Scientist: The site on this DUF4426 domain-containing protein from Betaproteobacteria sets a loop of small residues beside strands bearing long, charged side chains. How does one antibody Fv suit both kinds of surface?

The target is: MPRLISRSLALLALFALATSAPAAGNLAPQTSSQSSVTVKVTPQSLAGAEWAFELVFDTHTQDLKDEPLNSAVLVVDGGAPSAATDWKGDAPGGHHRKGVLRFKAPPGSAANVELRLKRPAESAPRVFRWQLR

The starting Fv is: VH: EVQLQESGAELMKPGASVKISCKATGYDYKNLSIEWIKQRPGHSLEWIGEIVIFANIIYYNEKVKGKVTFTADASSNTAYMQLSSLTSEDSAVYYCARTYRGRTYWGQGTTLTVSS VL: DIELTQSPATLSVTPGDSVSLSCRASQSAGNSVHWYQQKSHESPRLLIKYASKLISGIPSRFSGSGSGTDFTLSINSVETEDFGVYFCQQSEAFPLTFGGGTKLDIK

Here is the predicted structure of the unmutated complex.
Amino acid sequence: MPRLISRSLALLALFALATSAPAAGNLAPQTSSQSSVTVKVTPQSLAGAEWAFELVFDTHTQDLKDEPLNSAVLVVDGGAPSAATDWKGDAPGGHHRKGVLRFKAPPGSAANVELRLKRPAESAPRVFRWQLR
Amino acid sequence: EVQLQESGAELMKPGASVKISCKATGYDYKNLSIEWIKQRPGHSLEWIGEIVIFANIIYYNEKVKGKVTFTADASSNTAYMQLSSLTSEDSAVYYCARTYRGRTYWGQGTTLTVSS
Amino acid sequence: DIELTQSPATLSVTPGDSVSLSCRASQSAGNSVHWYQQKSHESPRLLIKYASKLISGIPSRFSGSGSGTDFTLSINSVETEDFGVYFCQQSEAFPLTFGGGTKLDIK
């Protein structure tokens, strides 16, 4: 049941909200574009002992020196932030970087998933969210 | 059970600096995170920021940048907030807070009075 | 910043009355609005997270609803221990922000 979003609507779930929430888009990529840097985060699988997120950074103007292992946290259902356990991706530098960031799966089921990424020189973190139920 | 113990009340002069502590006790937490909140008399709660201690990741409210510095000692599960260049607008109760297993725990508050 | 406007500022009621407290966000906060109670001389206490999820140990007379920009905390049959100030808080966007509070007073 949790993964079944009304196949018939898709839709509208624009404010469905809340209530409780949507299936096919549950793991849809989330994108943040600001300060001339676009970051796209795609959950790979949120099942099993580790959760994995693909990160893609793109810019025309900056040298991408992010260290995702040390600058990202996961928050599930408003719980305590947890640190990433692993990063496998492109080395710091350049205008395009891609990799996979991993976290230990939280215990129990999850409804609200939030990944925060603090980019160098940005005052607020970029925040990426998924509602899984 | 988790408890947050803040340092005691402070009476300070304008222009000084003060450091408030928040010690977490209870289970040993590998991913301790502490939020700081200000409450002036007659005003609402103001979020100052958060420190994720074991990752050394810090979020500040932009409105307090330059006023506030977060530090921590992970071995003692203690977070610190230093306020600099104190003015009467810094007079408030300062809370630390933490979320664990779906519950939010608040320290008892540290009253700071800045008197000219 | 997302500003939260709470109304009314003060609500005077008799124990046993049912009440609703409003929190309006200046832009969408999704479901990332949480409710706190603060009694005189105490630290705040979390009642509701994510608009409608009651925190374990909070009496079932408290409930929350809403999404987007309009959120409501309801207290069914107010008890004397419920008097105090209620704040909403959003975690949709940094910086996190609180509403101005609604004071629930005895009539």

Colleague: We can compare changes one by one with the reference, the best design so far. All structures and binding effects here are computed from modelled interfaces, not measured. Numbering is sequential along each chain and follows no antibody scheme, and binder residues are marked VH or VL.

Scientist: True or false: VH Y59L would cost some binding.

Colleague: True, the predicted loss is large. VH Tyr59, in CDR-H2, lies against the target's Arg116, Lys118 and Pro125. With leucine, no reliable binding arrangement emerges. The broad ring probably covers those side chains in a way that leucine cannot.

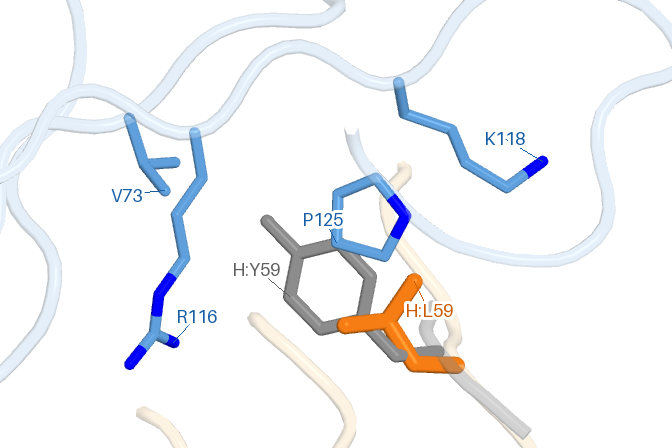
VH Y59L, with the old side chain in gray, the new one in orange, and target Val73, Arg116, Lys118 and Pro125 in blue. Here and below, any dashes link polar atoms that lie close in one sampled model; a bond that most other predictions lack is treated as absent in the text.

Scientist: Assume VL A93D is introduced. Is binding predicted to drop?

Colleague: Yes, it is predicted to drop. Alanine at this CDR-L3 position only grazes the target's Arg129. Aspartate does no more, despite its complementary charge, and the Fv shifts on the target. Those contacts alone don't explain the loss.

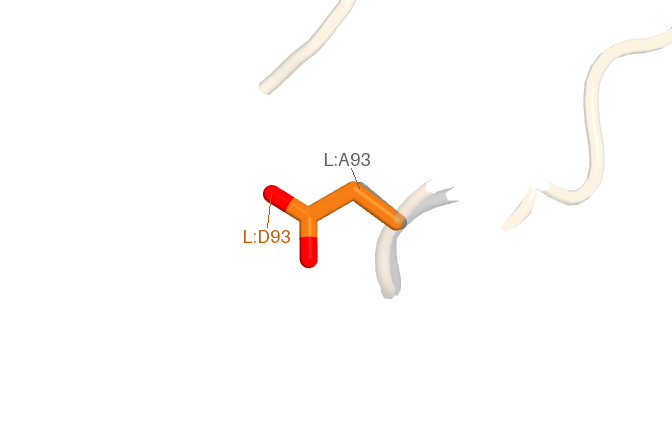
VL A93D, with no target residue near enough to be drawn.

Scientist: Does VH N31E bind more tightly or more loosely than the reference?

Colleague: More loosely, by prediction. VH Asn31 in CDR-H1 rests against the target's Ser82. With glutamate, the Fv moves and the side chain merely brushes target Ala80. A longer, charged residue may fit poorly beside this uncharged stretch of loop.

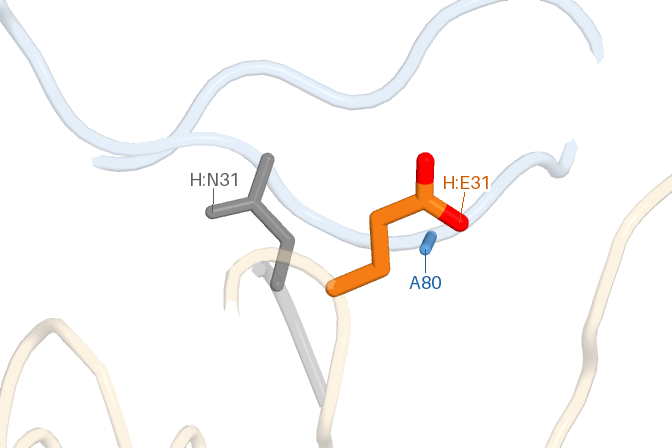
VH N31E near target Ala80, with the old binder laid onto the new pose.

Scientist: Suppose someone swaps in VH V52I. Is that an upgrade?

Colleague: Yes, a predicted upgrade, and it becomes the reference. Valine at this CDR-H2 position meets the target's Pro81, while isoleucine, one carbon larger, also reaches its Val73. VH Phe54 gains contact with target Pro81 and Ser82 too. Fuller nonpolar packing is the likely benefit.

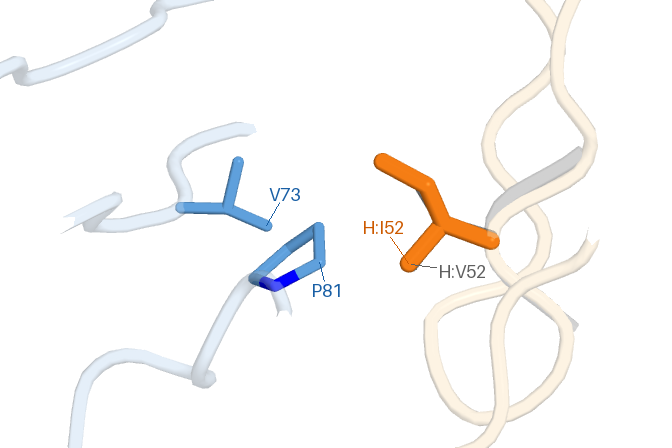
VH V52I beside target Val73 and Pro81, with the old binder laid onto the new pose.

Scientist: How would you describe the impact of VL E92Q?

Colleague: Negligible, the prediction suggests, so the reference stands. VL Glu92 in CDR-L3 makes a backbone hydrogen bond and a salt bridge with the target's Arg129. Glutamine keeps only the backbone bond, which implies that the charge pairing adds little.

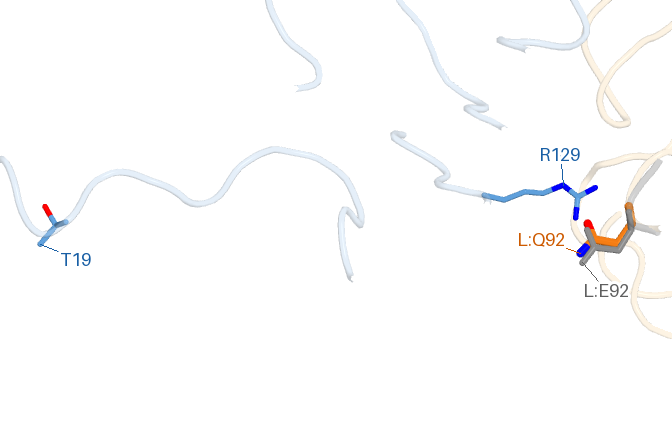
VL E92Q with target Thr19 and Arg129.

Scientist: What happens to affinity with VL F94M?

Colleague: Predicted affinity falls sharply. VL Phe94, also in CDR-L3, nestles among the target's Arg116, Ala124, Pro125 and Val127. The methionine variant cannot be placed with confidence. Both residues are hydrophobic, so the ring's flat, rigid shape probably matters.

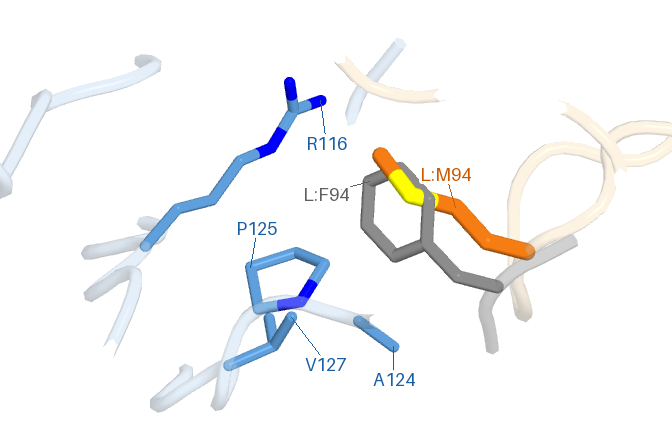
VL F94M with target Arg116, Ala124, Pro125 and Val127.

Scientist: True or false: VH S33G would weaken binding.

Colleague: True, much of the predicted binding is lost. VH Ser33 in CDR-H1 sits against the target's Pro81, and glycine leaves the docking uncertain. Removing the side chain may open a gap or make the CDR too flexible.

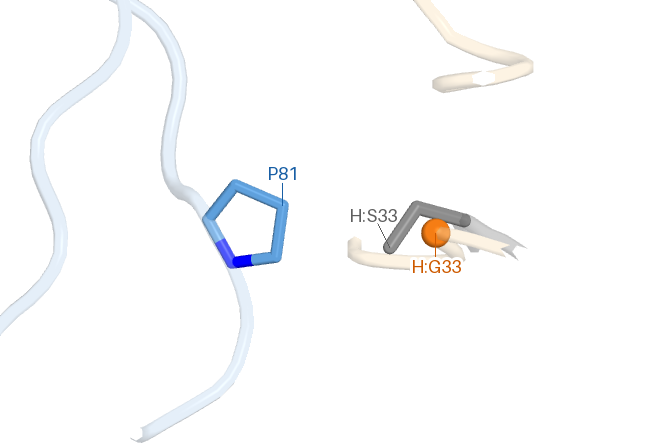
VH S33G beside target Pro81.

Scientist: Assume the next trial brings in VH T99D. Should binding drop?

Colleague: Yes, it is predicted to drop steeply. VH Thr99 in CDR-H3 touches the target's Gly79, whereas aspartate yields no dependable complex. Pressing a carboxylate against that loop would plausibly strip away its water without supplying a positive partner.

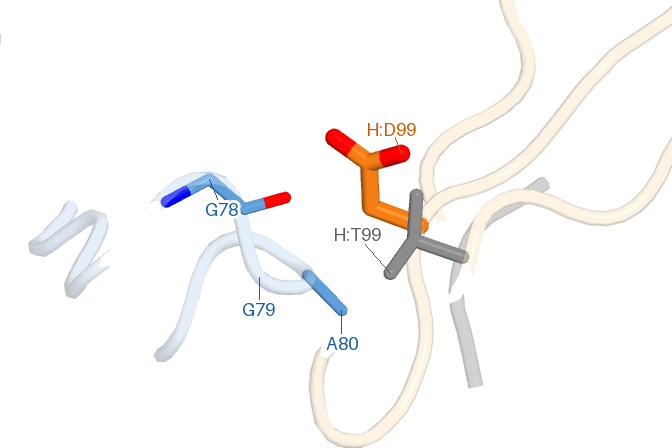
VH T99D near target Gly78, Gly79 and Ala80, with the variant laid onto the earlier design's pose.

Scientist: Is binding tighter or looser with VH F54Y?

Colleague: It is expected to be far looser. VH Phe54 in CDR-H2 covers the target's Pro81, Ser82 and Ala83. Tyrosine adds just a hydroxyl, yet no convincing placement results. That group may lack room or a hydrogen-bond partner, though the contacts cannot settle this.

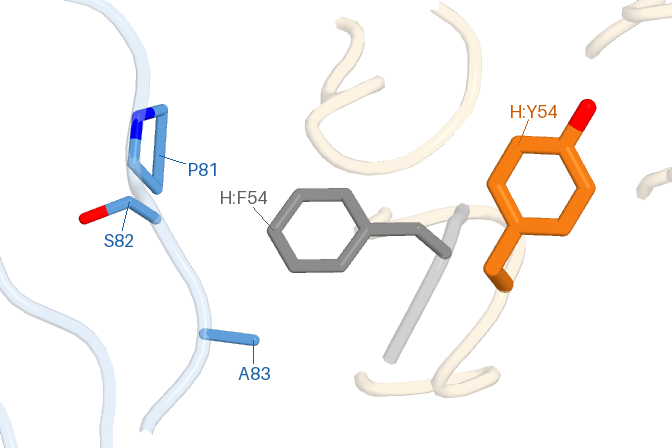
VH F54Y near target Pro81, Ser82 and Ala83, with the variant laid onto the earlier design's pose.

Scientist: Suppose VH T99A goes in. Would that be an upgrade?

Colleague: Yes, a computed upgrade, and it joins VH V52I in the reference. Alanine meets the target's Gly79 just as threonine does, so no new contact explains the gain. Taken with the aspartate trial, it suggests that a small, nonpolar residue sits most easily against this backbone.

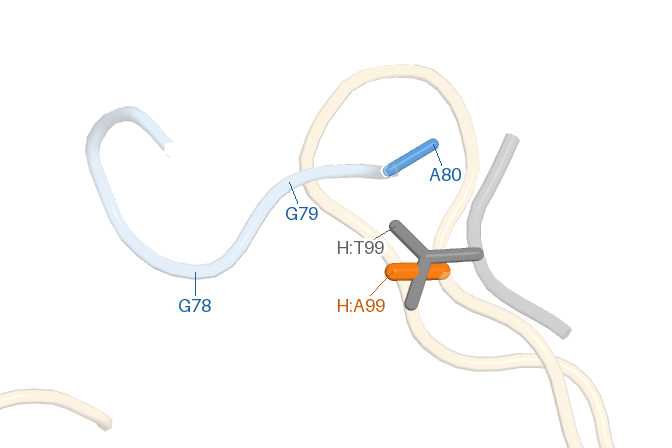
VH T99A near target Gly78, Gly79 and Ala80.

Scientist: What impact does VH A55K have?

Colleague: A positive one, by prediction, so it is carried forward too. Alanine at this CDR-H2 position hardly reaches the target's Asn70. Lysine hydrogen-bonds to it and leans on target Ala83, while VH Ile57 picks up contact with target Lys118. Lysine's length seems useful, offering a carbon chain for packing and an amine for bonding.

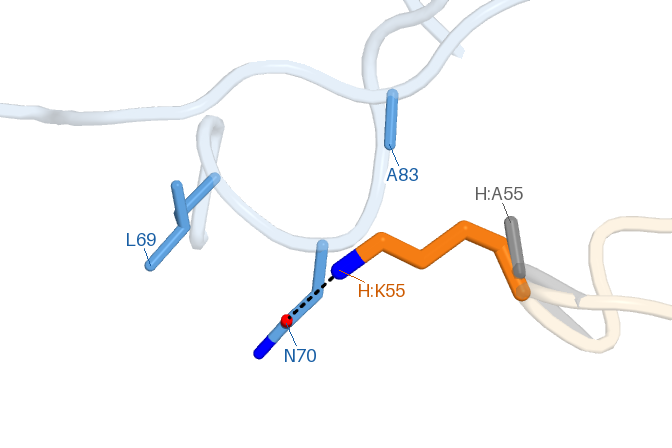
VH A55K with target Leu69, Asn70 and Ala83.

Scientist: What happens to affinity when VH I52L is introduced?

Colleague: Modelled affinity falls. Leucine still touches the target's Val73 and Pro81, but VH Ile57 loses its contact with target Lys118. Isoleucine may beat both alternatives by combining leucine's size with valine's branching near the backbone, which could help position the rest of CDR-H2.

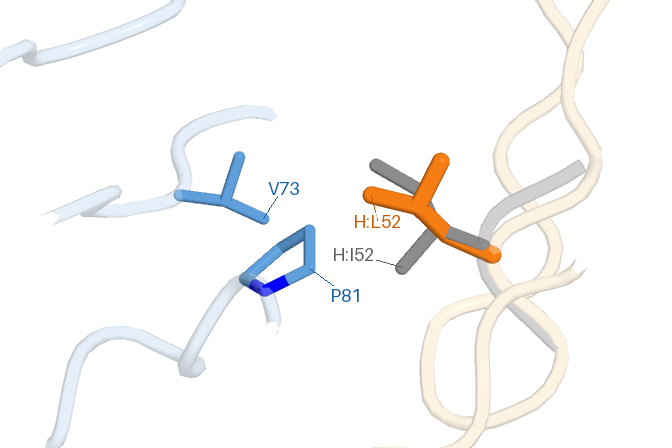
VH I52L beside target Val73 and Pro81.

Scientist: True or false: VH E50D would give up some binding.

Colleague: True, predicted binding declines. VH Glu50 in CDR-H2 forms a salt bridge with the target's Arg116. Aspartate has the same charge but makes only glancing contact, presumably because it is one carbon shorter.

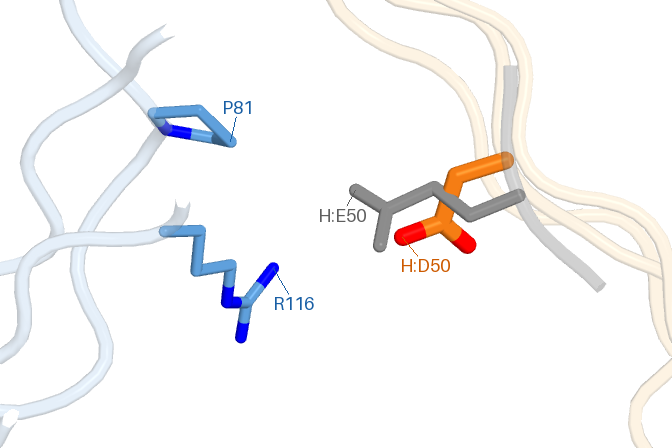
VH E50D with target Pro81 and Arg116.

Scientist: Assume VL E92Q is tried again, on the current reference. Is a drop predicted?

Colleague: No, binding is predicted to stay level, and glutamate is retained. Glutamine preserves the backbone bond to the target's Arg129 and this time replaces the salt bridge with another hydrogen bond. Again, the charge appears dispensable.

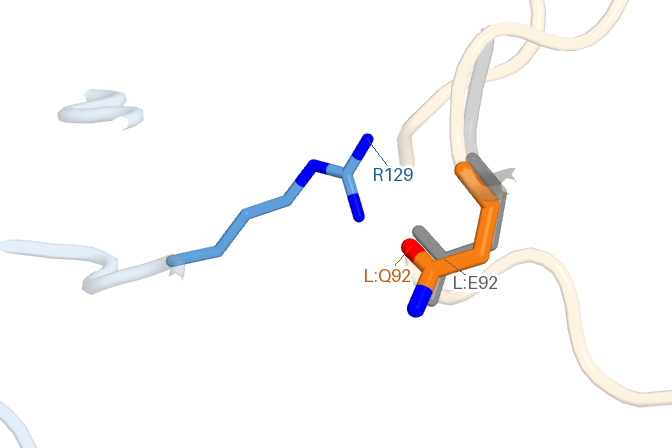
VL E92Q beside target Arg129.

Scientist: Which design comes out best overall?

Colleague: The one carrying VH V52I, A55K and T99A. It is predicted to bind far better than the start, and its interface is modelled with confidence.

Its sequence is: VH: EVQLQESGAELMKPGASVKISCKATGYDYKNLSIEWIKQRPGHSLEWIGEIIIFKNIIYYNEKVKGKVTFTADASSNTAYMQLSSLTSEDSAVYYCARAYRGRTYWGQGTTLTVSS VL: DIELTQSPATLSVTPGDSVSLSCRASQSAGNSVHWYQQKSHESPRLLIKYASKLISGIPSRFSGSGSGTDFTLSINSVETEDFGVYFCQQSEAFPLTFGGGTKLDIK

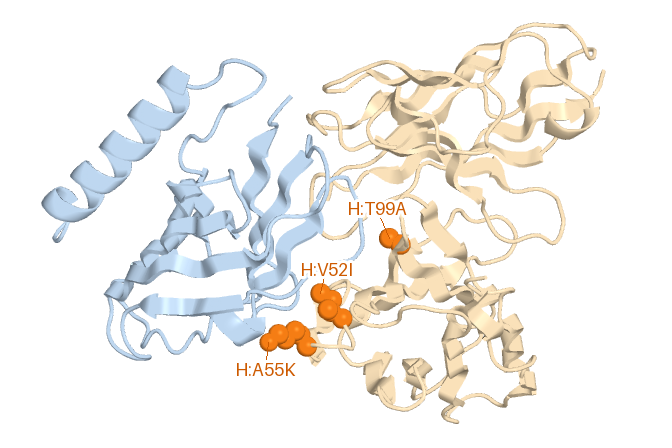
The whole final complex, with the target in pale blue, the binder in pale orange, and side chains that differ from the start as orange spheres.

Scientist: So what does this target want from a binder?

Colleague: Around the target's Gly79 to Ala83 loop, the predictions favor closely fitted shapes: small VH Ala99 and Ser33, branched VH Ile52, and aromatic VH Phe54, with long VH Lys55 reaching target Asn70. Around the target's Arg116 and Pro125, they favor the rings of VH Tyr59 and VL Phe94, plus an acid with the reach of VH Glu50. At VL position 92, glutamate and glutamine serve about equally, both keeping the backbone bond to target Arg129.

They argue against new acids at VH positions 31 and 99 or VL position 93, against trading the rings at VH 59 and VL 94 for leucine and methionine respectively, and against glycine at VH 33. Even conservative changes need care, since an added hydroxyl at VH 54, a moved branch at VH 52 and a shorter acid at VH 50 each lower predicted binding.